A tryptophan at the end of a helix, one turn from a phenylalanine, was the most distinctive feature of this site. The target was a response regulator from Gammaproteobacteria, possibly just one domain of it, and the binder was a helical miniprotein of 63 residues.

The target sequence: MSEHTDILSDAERAALAAVSAPPPARPVVLVVDDNPVNSEALMLYLKSKGIDGMTADGAQEALFKLHWEPRIALMITDLRMQPEDGLYLIHKVREMQEADRAALSIIVVSGDTDVKEAVDVMHLGVVDFLLKPVDLAKLLELVKRELKLA

The starting binder: SEEALRRIYKKLAKKHGVEFDEDTLRAFVKVARRVPEARENPEEAFLELASYPKSIIRSYLRQ

In silico complex, binder last:
Amino acid sequence: MSEHTDILSDAERAALAAVSAPPPARPVVLVVDDNPVNSEALMLYLKSKGIDGMTADGAQEALFKLHWEPRIALMITDLRMQPEDGLYLIHKVREMQEADRAALSIIVVSGDTDVKEAVDVMHLGVVDFLLKPVDLAKLLELVKRELKLA
Amino acid sequence: SEEALRRIYKKLAKKHGVEFDEDTLRAFVKVARRVPEARENPEEAFLELASYPKSIIRSYLRQ
């Protein structure tokens, strides 16, 4: 139970209440890969197709952006990342308290995996699991479908 | 206004003994505009933002 009075004046609280967000922006795809060359390339490809994107270079940055960027409607993540891998990230997303965050659409991309790992990923309710090299046309089709774009 | 949010940020930083950081201030402003929970609980949002590595704050600001 909080025992402290608010240090903010009535005017300051009114200023906070008045800083409403701009009109809703278009949905954003979060691309997660610990190699920034890979994540930037995919983000730029999506942007060239009219889809807003942002990147994260690991699980911690991805979770930060999911918490503070409500426009993120889809995450594309690599499995092989350091220090925490993509499976860790997906588990943490599914554990988030906000229902729309926990139900986030996730596409997984990997250069390698075994059958057990693929099963574990699919049990976490991901949209699809794609092997590298990624068929970009297939990826774009999945993204458009998940974002409900033409 | 952004000036009002800057004053609020400085108050919170002083209360919690946190060194002023322009990038964390910019993140606080961005979060306050976009996330209703942060406007309702600005001290909690401030403390959370102040706890993250500056590299993550800067990445958030760039995108």
């Amino acid at each position: 139970m909080s025992e402290h009075t608010d240090i903010l004046s009535d005017a300051e609280r009114a200023a906070l209440a008045a800083v409403s967000a701009p009109p809703p922006a278009r949905p954003v795809v979060l691309v997660v890969d610990d190699n920034p060359v890979n994540s930037e390339a995919l983000m730029l490809y999506l942007k060239s197709k009219g889809i807003d994107g942002m990147t994260a270079d690991g699980a911690q940055e991805a979770l930060f952006k999911l918490h503070w960027e409500p426009r993120i409607a889809l995450m594309i993540t690599d499995l092989r990342m350091q220090p925490e891998d993509g499976l860790y990230l997906i588990h943490k997303v599914r554990e988030m308290q906000e229902a729309d965050r926990a139900a986030l659409s996730i596409i997984v991309v990997s250069g390698d995996t075994d059958v057990k790992e693929a099963v574990d990923v699919m049990h976490l309710g991901v949209v699809d699991f794609l092997l590298k090299p990624v068929d970009l046309a297939k990826l774009l089709e999945l993204v458009k479908r998940e974002l409900k774009l033409a | 206004s952004e000036e009002a949010l800057r004053r609020i940020y400085k108050k919170l930083a002083k209360k919690h003994g946190v060194e002023f950081d322009e990038d964390t201030l910019r993140a606080f402003v961005k979060v306050a505009r976009r996330v209703p929970e942060a406007r309702e609980n600005p001290e909690e949002a401030f403390l959370e933002l102040a706890s993250y590595p500056k590299s993550i704050i800067r990445s958030y600001l760039r995108q």

That tryptophan was the target's W68, and its aromatic neighbour was F64. The binder's second, fourth and fifth helices gathered around this pair, while its first helix lay along the target's I7, L8, E12 and L16. All structures here were computed, and every change in binding was a prediction rather than a measurement. Each variant carried mutations in the binder and was compared with the reference, the best design up to that point.

## Variant 1: R34N, Q63N

With R34N and Q63N, predicted binding was essentially unchanged. In the second helix, N34 traded a salt bridge to target E69 for a hydrogen bond and removed a positive charge near target R71. At the binder's tail, the shorter N63 still reached target M54 and K65, but not T55. Gains and losses may have cancelled, and the starting design remained the reference.

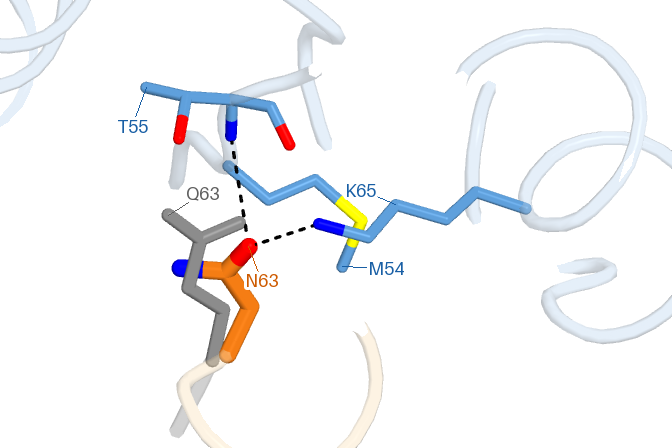
Q63N beside target M54, T55 and K65, with the old side chain gray, the new one orange and target residues blue. In every panel, a dashed line is a polar contact in that particular model; a bond that most other predictions lack is treated as absent in the text.

## Variant 2: A32M, R34L

The modelled interface improved with A32M and R34L, both in the second helix. Alanine had only grazed target L16, whereas methionine settled against it. Leucine gave up the E69 salt bridge, escaped the like charge of R71 and rested on target P70. Either nonpolar contact could explain the gain, and this became the reference.

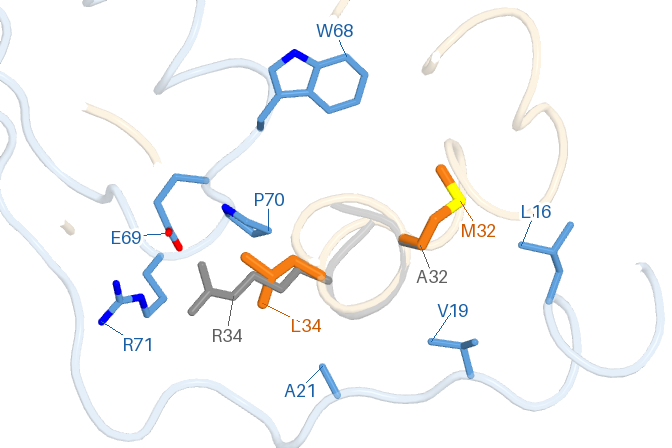
A32M and R34L with target L16, E69, P70 and R71.

## Variant 3: A45M

A45M alone was predicted to be very harmful. This fourth-helix alanine sat at the edge of target W68, and with methionine no reliable complex emerged. There was probably no room for a long side chain, so alanine stayed.

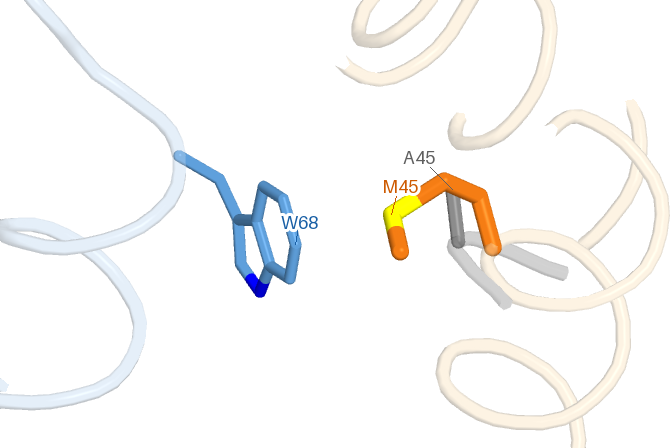
A45M next to target W68.

## Variant 4: V31A, E48R, Q63Y

Together, V31A, E48R and Q63Y were predicted to be harmless, but the reference stood. A31 still touched target W68, and R48 preserved both the hydrogen bond to target H67 and the contact with W68. Y63 held on to target M54 and T55 but let go of K65.

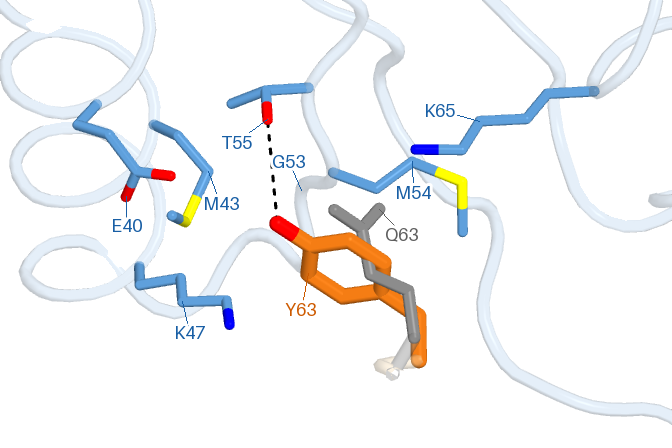
Q63Y among target M54, T55 and K65.

## Variant 5: A4V, Y52H, I56H

Predicted affinity rose with A4V, Y52H and I56H, and all were carried forward. In the first helix, valine reached target E12 and A15. H52 stayed on target F64 but left Q60. In the fifth helix, H56 gave up isoleucine's contacts with Q60 and F64 and hydrogen-bonded to target D57. A polar ring plausibly suited that acidic edge, although no mutation was tested alone.

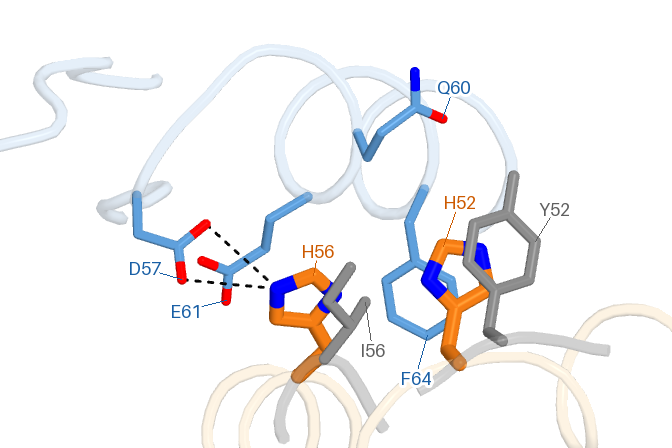
Y52H and I56H with target D57, Q60, E61 and F64.

## Variant 6: V35N

V35N was predicted to be helpful and joined the reference. Valine, in the loop after the second helix, had simply leaned on target W68. Asparagine did so too, and added a hydrogen bond to the tryptophan's backbone. Backbone groups at a helix end often lack partners, which may be why an amide fitted here.

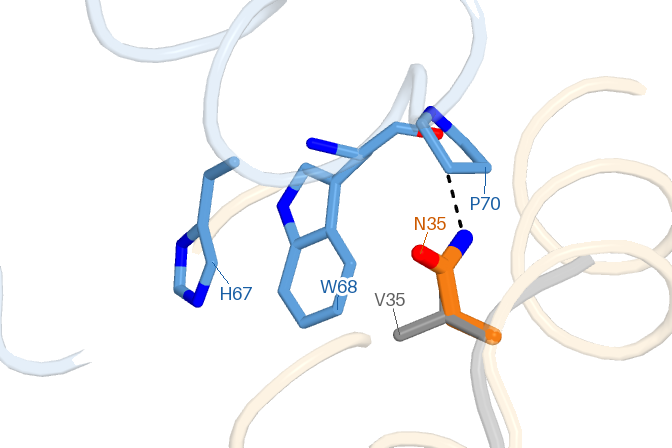
V35N beside target H67, W68 and P70.

## Variant 7: R7H, R33F, N35I

Combining R7H, R33F and N35I sharply reduced predicted binding, and the variant was dropped. H7 gained a hydrogen bond to target E12, and F33 lay on target V19 as arginine had. I35 touched target W68 and P70, but its side chain could not hydrogen-bond to the backbone. That loss was a likely contributor, given what asparagine had brought.

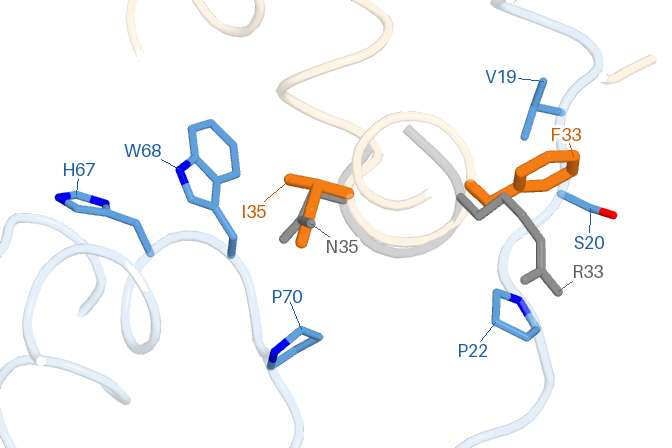
N35I and R33F with target V19, W68 and P70.

## Variant 8: I8R, E37N

The modelled interface deteriorated badly with I8R and E37N, so neither was kept. N37, in the third helix, found a hydrogen bond to target E98. R8 formed salt bridges with target D6 and E12, but abandoned isoleucine's nonpolar partners, L8 and L16, while binder K11 lost its own bridge to E12. The new ion pairs apparently did not repay those losses.

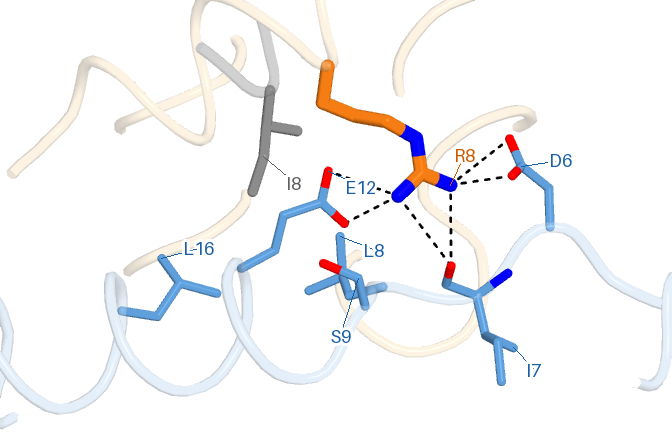
I8R among target D6, L8, E12 and L16.

## Variant 9: Q63Y

Carrying Q63Y alone, the binder was predicted to bind far worse, and glutamine stayed. It had hydrogen-bonded to target T55 and K65; tyrosine lost those bonds and lay against target V28, M54 and R71. The polar network seemed to matter more than added bulk here, although the same mutation had been tolerated in variant 4, where it had different neighbours and still bonded to T55.

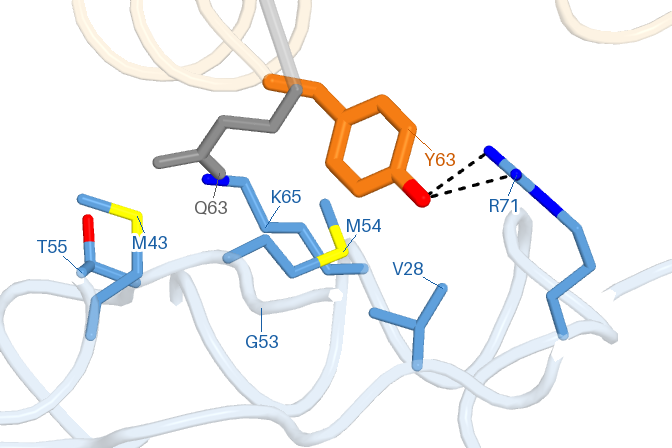
Q63Y with target V28, M54, T55, K65 and R71.

## Variant 10: E48Y, Y60F

Predicted affinity fell steeply with E48Y and Y60F, and the reference held. Both new rings lay against target F64 and W68. However, position 48 lost its hydrogen bonds to target H67 and W68, and removing the hydroxyl at 60 broke the bond to the W68 backbone. Aromatic contact alone appeared insufficient.

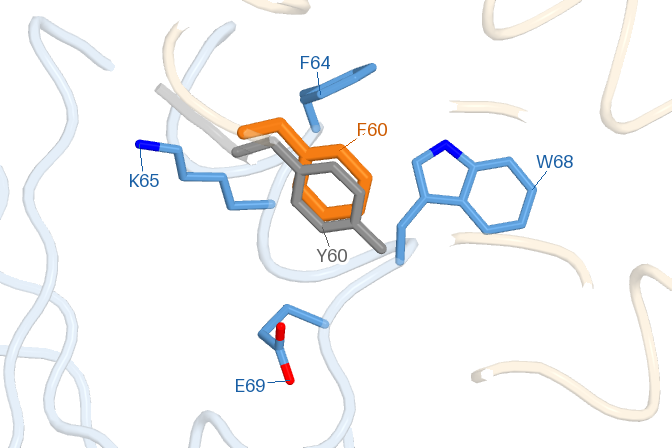
Y60F beside target F64, K65 and W68.

## Variant 11: L34N, E37K, H52Y

L34N, E37K and H52Y reduced predicted binding and were set aside. K37 gained a salt bridge to target E98, and Y52 touched target F64 just as histidine had. N34 retained target P70 but lost P22, so poorer contact with the prolines was one possible cause.

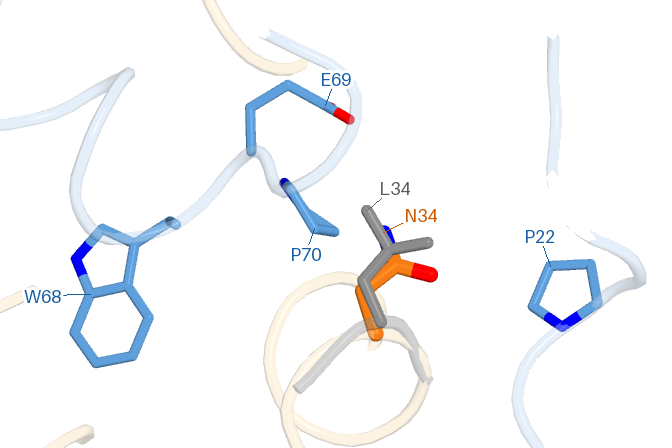
L34N with target P22 and P70.

## Variant 12: I57V, Q63F

The pair I57V and Q63F was predicted to be severely harmful and was discarded. Binder I57 had only brushed target F64, whereas Q63 had hydrogen-bonded to target T55 and K65, which a phenylalanine side chain cannot do. Suspicion fell on Q63F, but there was no dependable model of the complex to inspect.

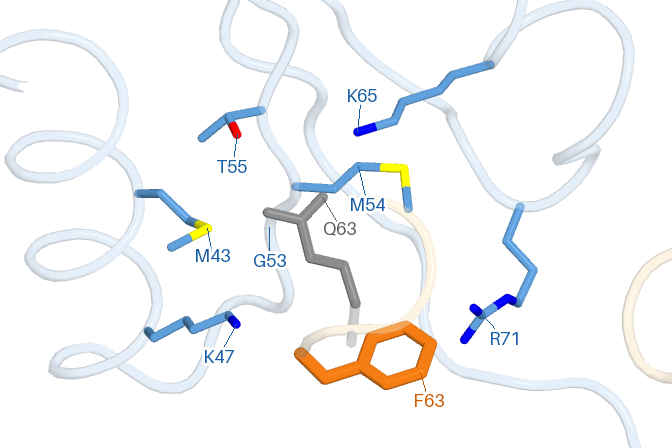
Q63F near target M54, T55 and K65.

## Variant 13: I8G, L34I

With I8G and L34I, the modelled interface deteriorated, leaving the reference in place. I34 kept target P70 and exchanged P22 for P23. Glycine, which also tends to destabilize helices, all but vacated the patch formed by target L8, E12 and L16, and seemed the likelier cause.

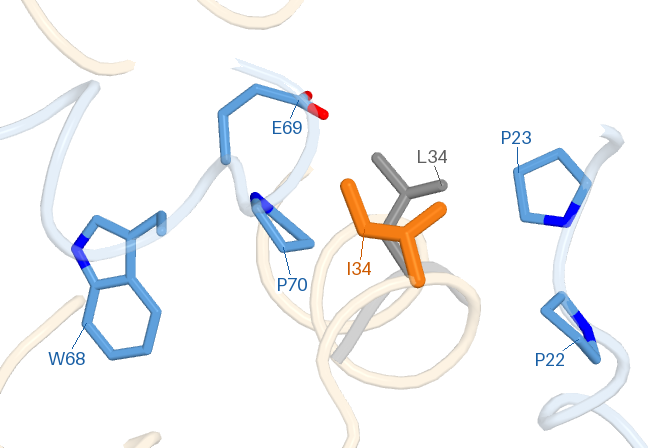
L34I beside target P22, P23 and P70.

## Variant 14: L34R, N35L

Predicted binding dropped heavily with L34R and N35L, and neither was adopted. No trustworthy bound structure resulted. The mutations removed the leucine on target P22 and P70 and the amide bonded to the W68 backbone, presumably undoing earlier gains.

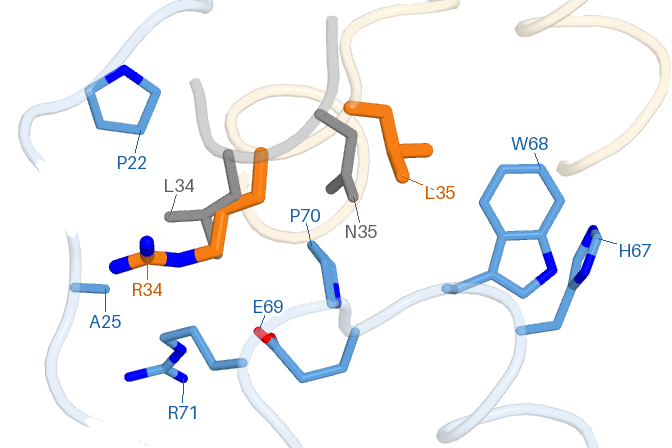
L34R and N35L near target P22, W68, P70 and R71.

## Variant 15: R7I, E48Q

A binder with R7I and E48Q was predicted to bind worse and was not retained. Position 7 hardly met target E12 before or after. Q48 kept the hydrogen bond to target H67, but lost the one to W68 and the contact with F64, which may explain the decline.

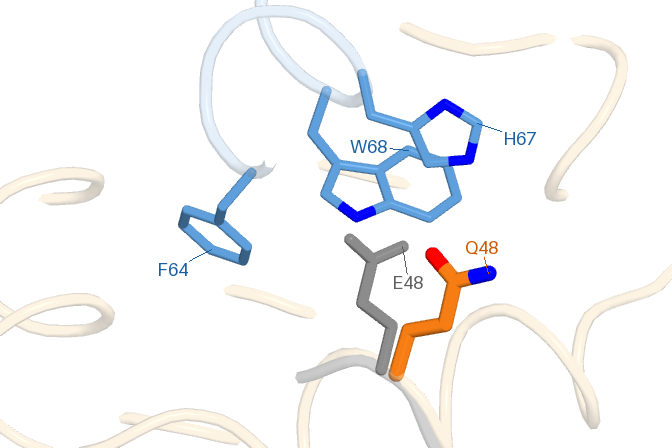
E48Q with target F64, H67 and W68.

## Variant 16: V31A, E40M

V31A with E40M lowered predicted affinity greatly, so the reference stood. A31 still touched target W68, and position 40 remained at the fringe of target R13. Binder E48 lost its hydrogen bond to W68, and binder Y60 left target K65. The contacts did not readily explain so large a fall, especially as V31A had been tolerated in variant 4.

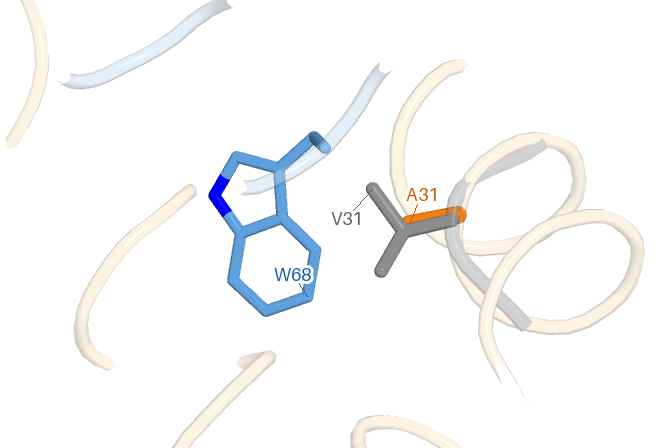
V31A against target W68.

## Variant 17: R26Q, E37Q

R26Q and E37Q improved predicted binding and gave a new reference. Position 26, in the second helix, had no lasting target contact either way. Glutamate at 37 had merely skimmed target H67 and W68, while neutral glutamine settled on the tryptophan. Losing the charge may have eased that approach, though R26Q could also have contributed.

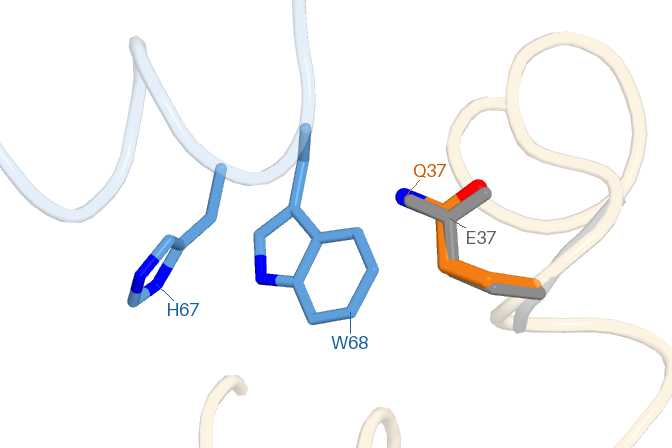
E37Q beside target H67 and W68.

## What the target wanted

Variant 17 was the best design overall, predicted to bind far better than the start, with a confidently modelled interface. It carried A4V, R26Q, A32M, R34L, V35N, E37Q, Y52H and I56H.

Its sequence: SEEVLRRIYKKLAKKHGVEFDEDTLQAFVKVMRLNPQARENPEEAFLELASHPKSHIRSYLRQ

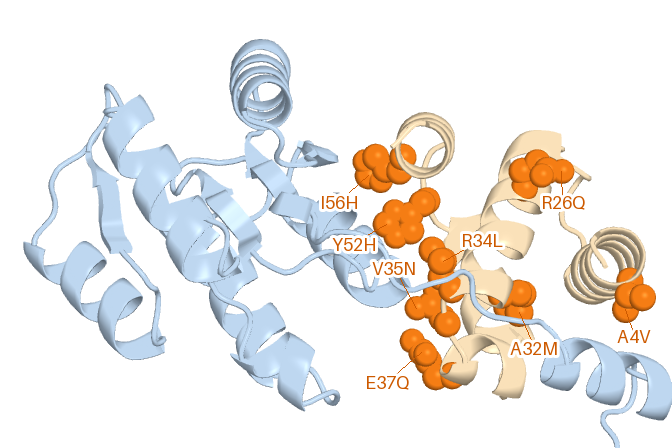
The final complex, with the target pale blue, the binder pale orange and side chains that differ from the start as orange spheres.

Above all, the predictions favored enclosing target W68 and F64 while supplying hydrogen bonds around them. On the binder, that meant a small residue at 45, asparagine at 35 and tyrosine at 60 for the W68 backbone, glutamate at 48 for H67 and W68, and glutamine at 37 against the ring.

Farther out, they favored nonpolar binder residues at 8 and 32 for target L8 and L16, and leucine at 34 for target P22 and P70. The polar edge suited histidine at 56, facing target D57, and glutamine at 63, facing T55 and K65. Only the preferences at 35, 45 and 63 rested on single mutations; the others were inferred from combinations.

The changes to avoid were bulk at 45, arginine or glycine at 8, and hydrophobic replacements for the hydrogen-bonding side chains at 35, 48, 60 and 63. A new salt bridge alone was no assurance of better predicted binding.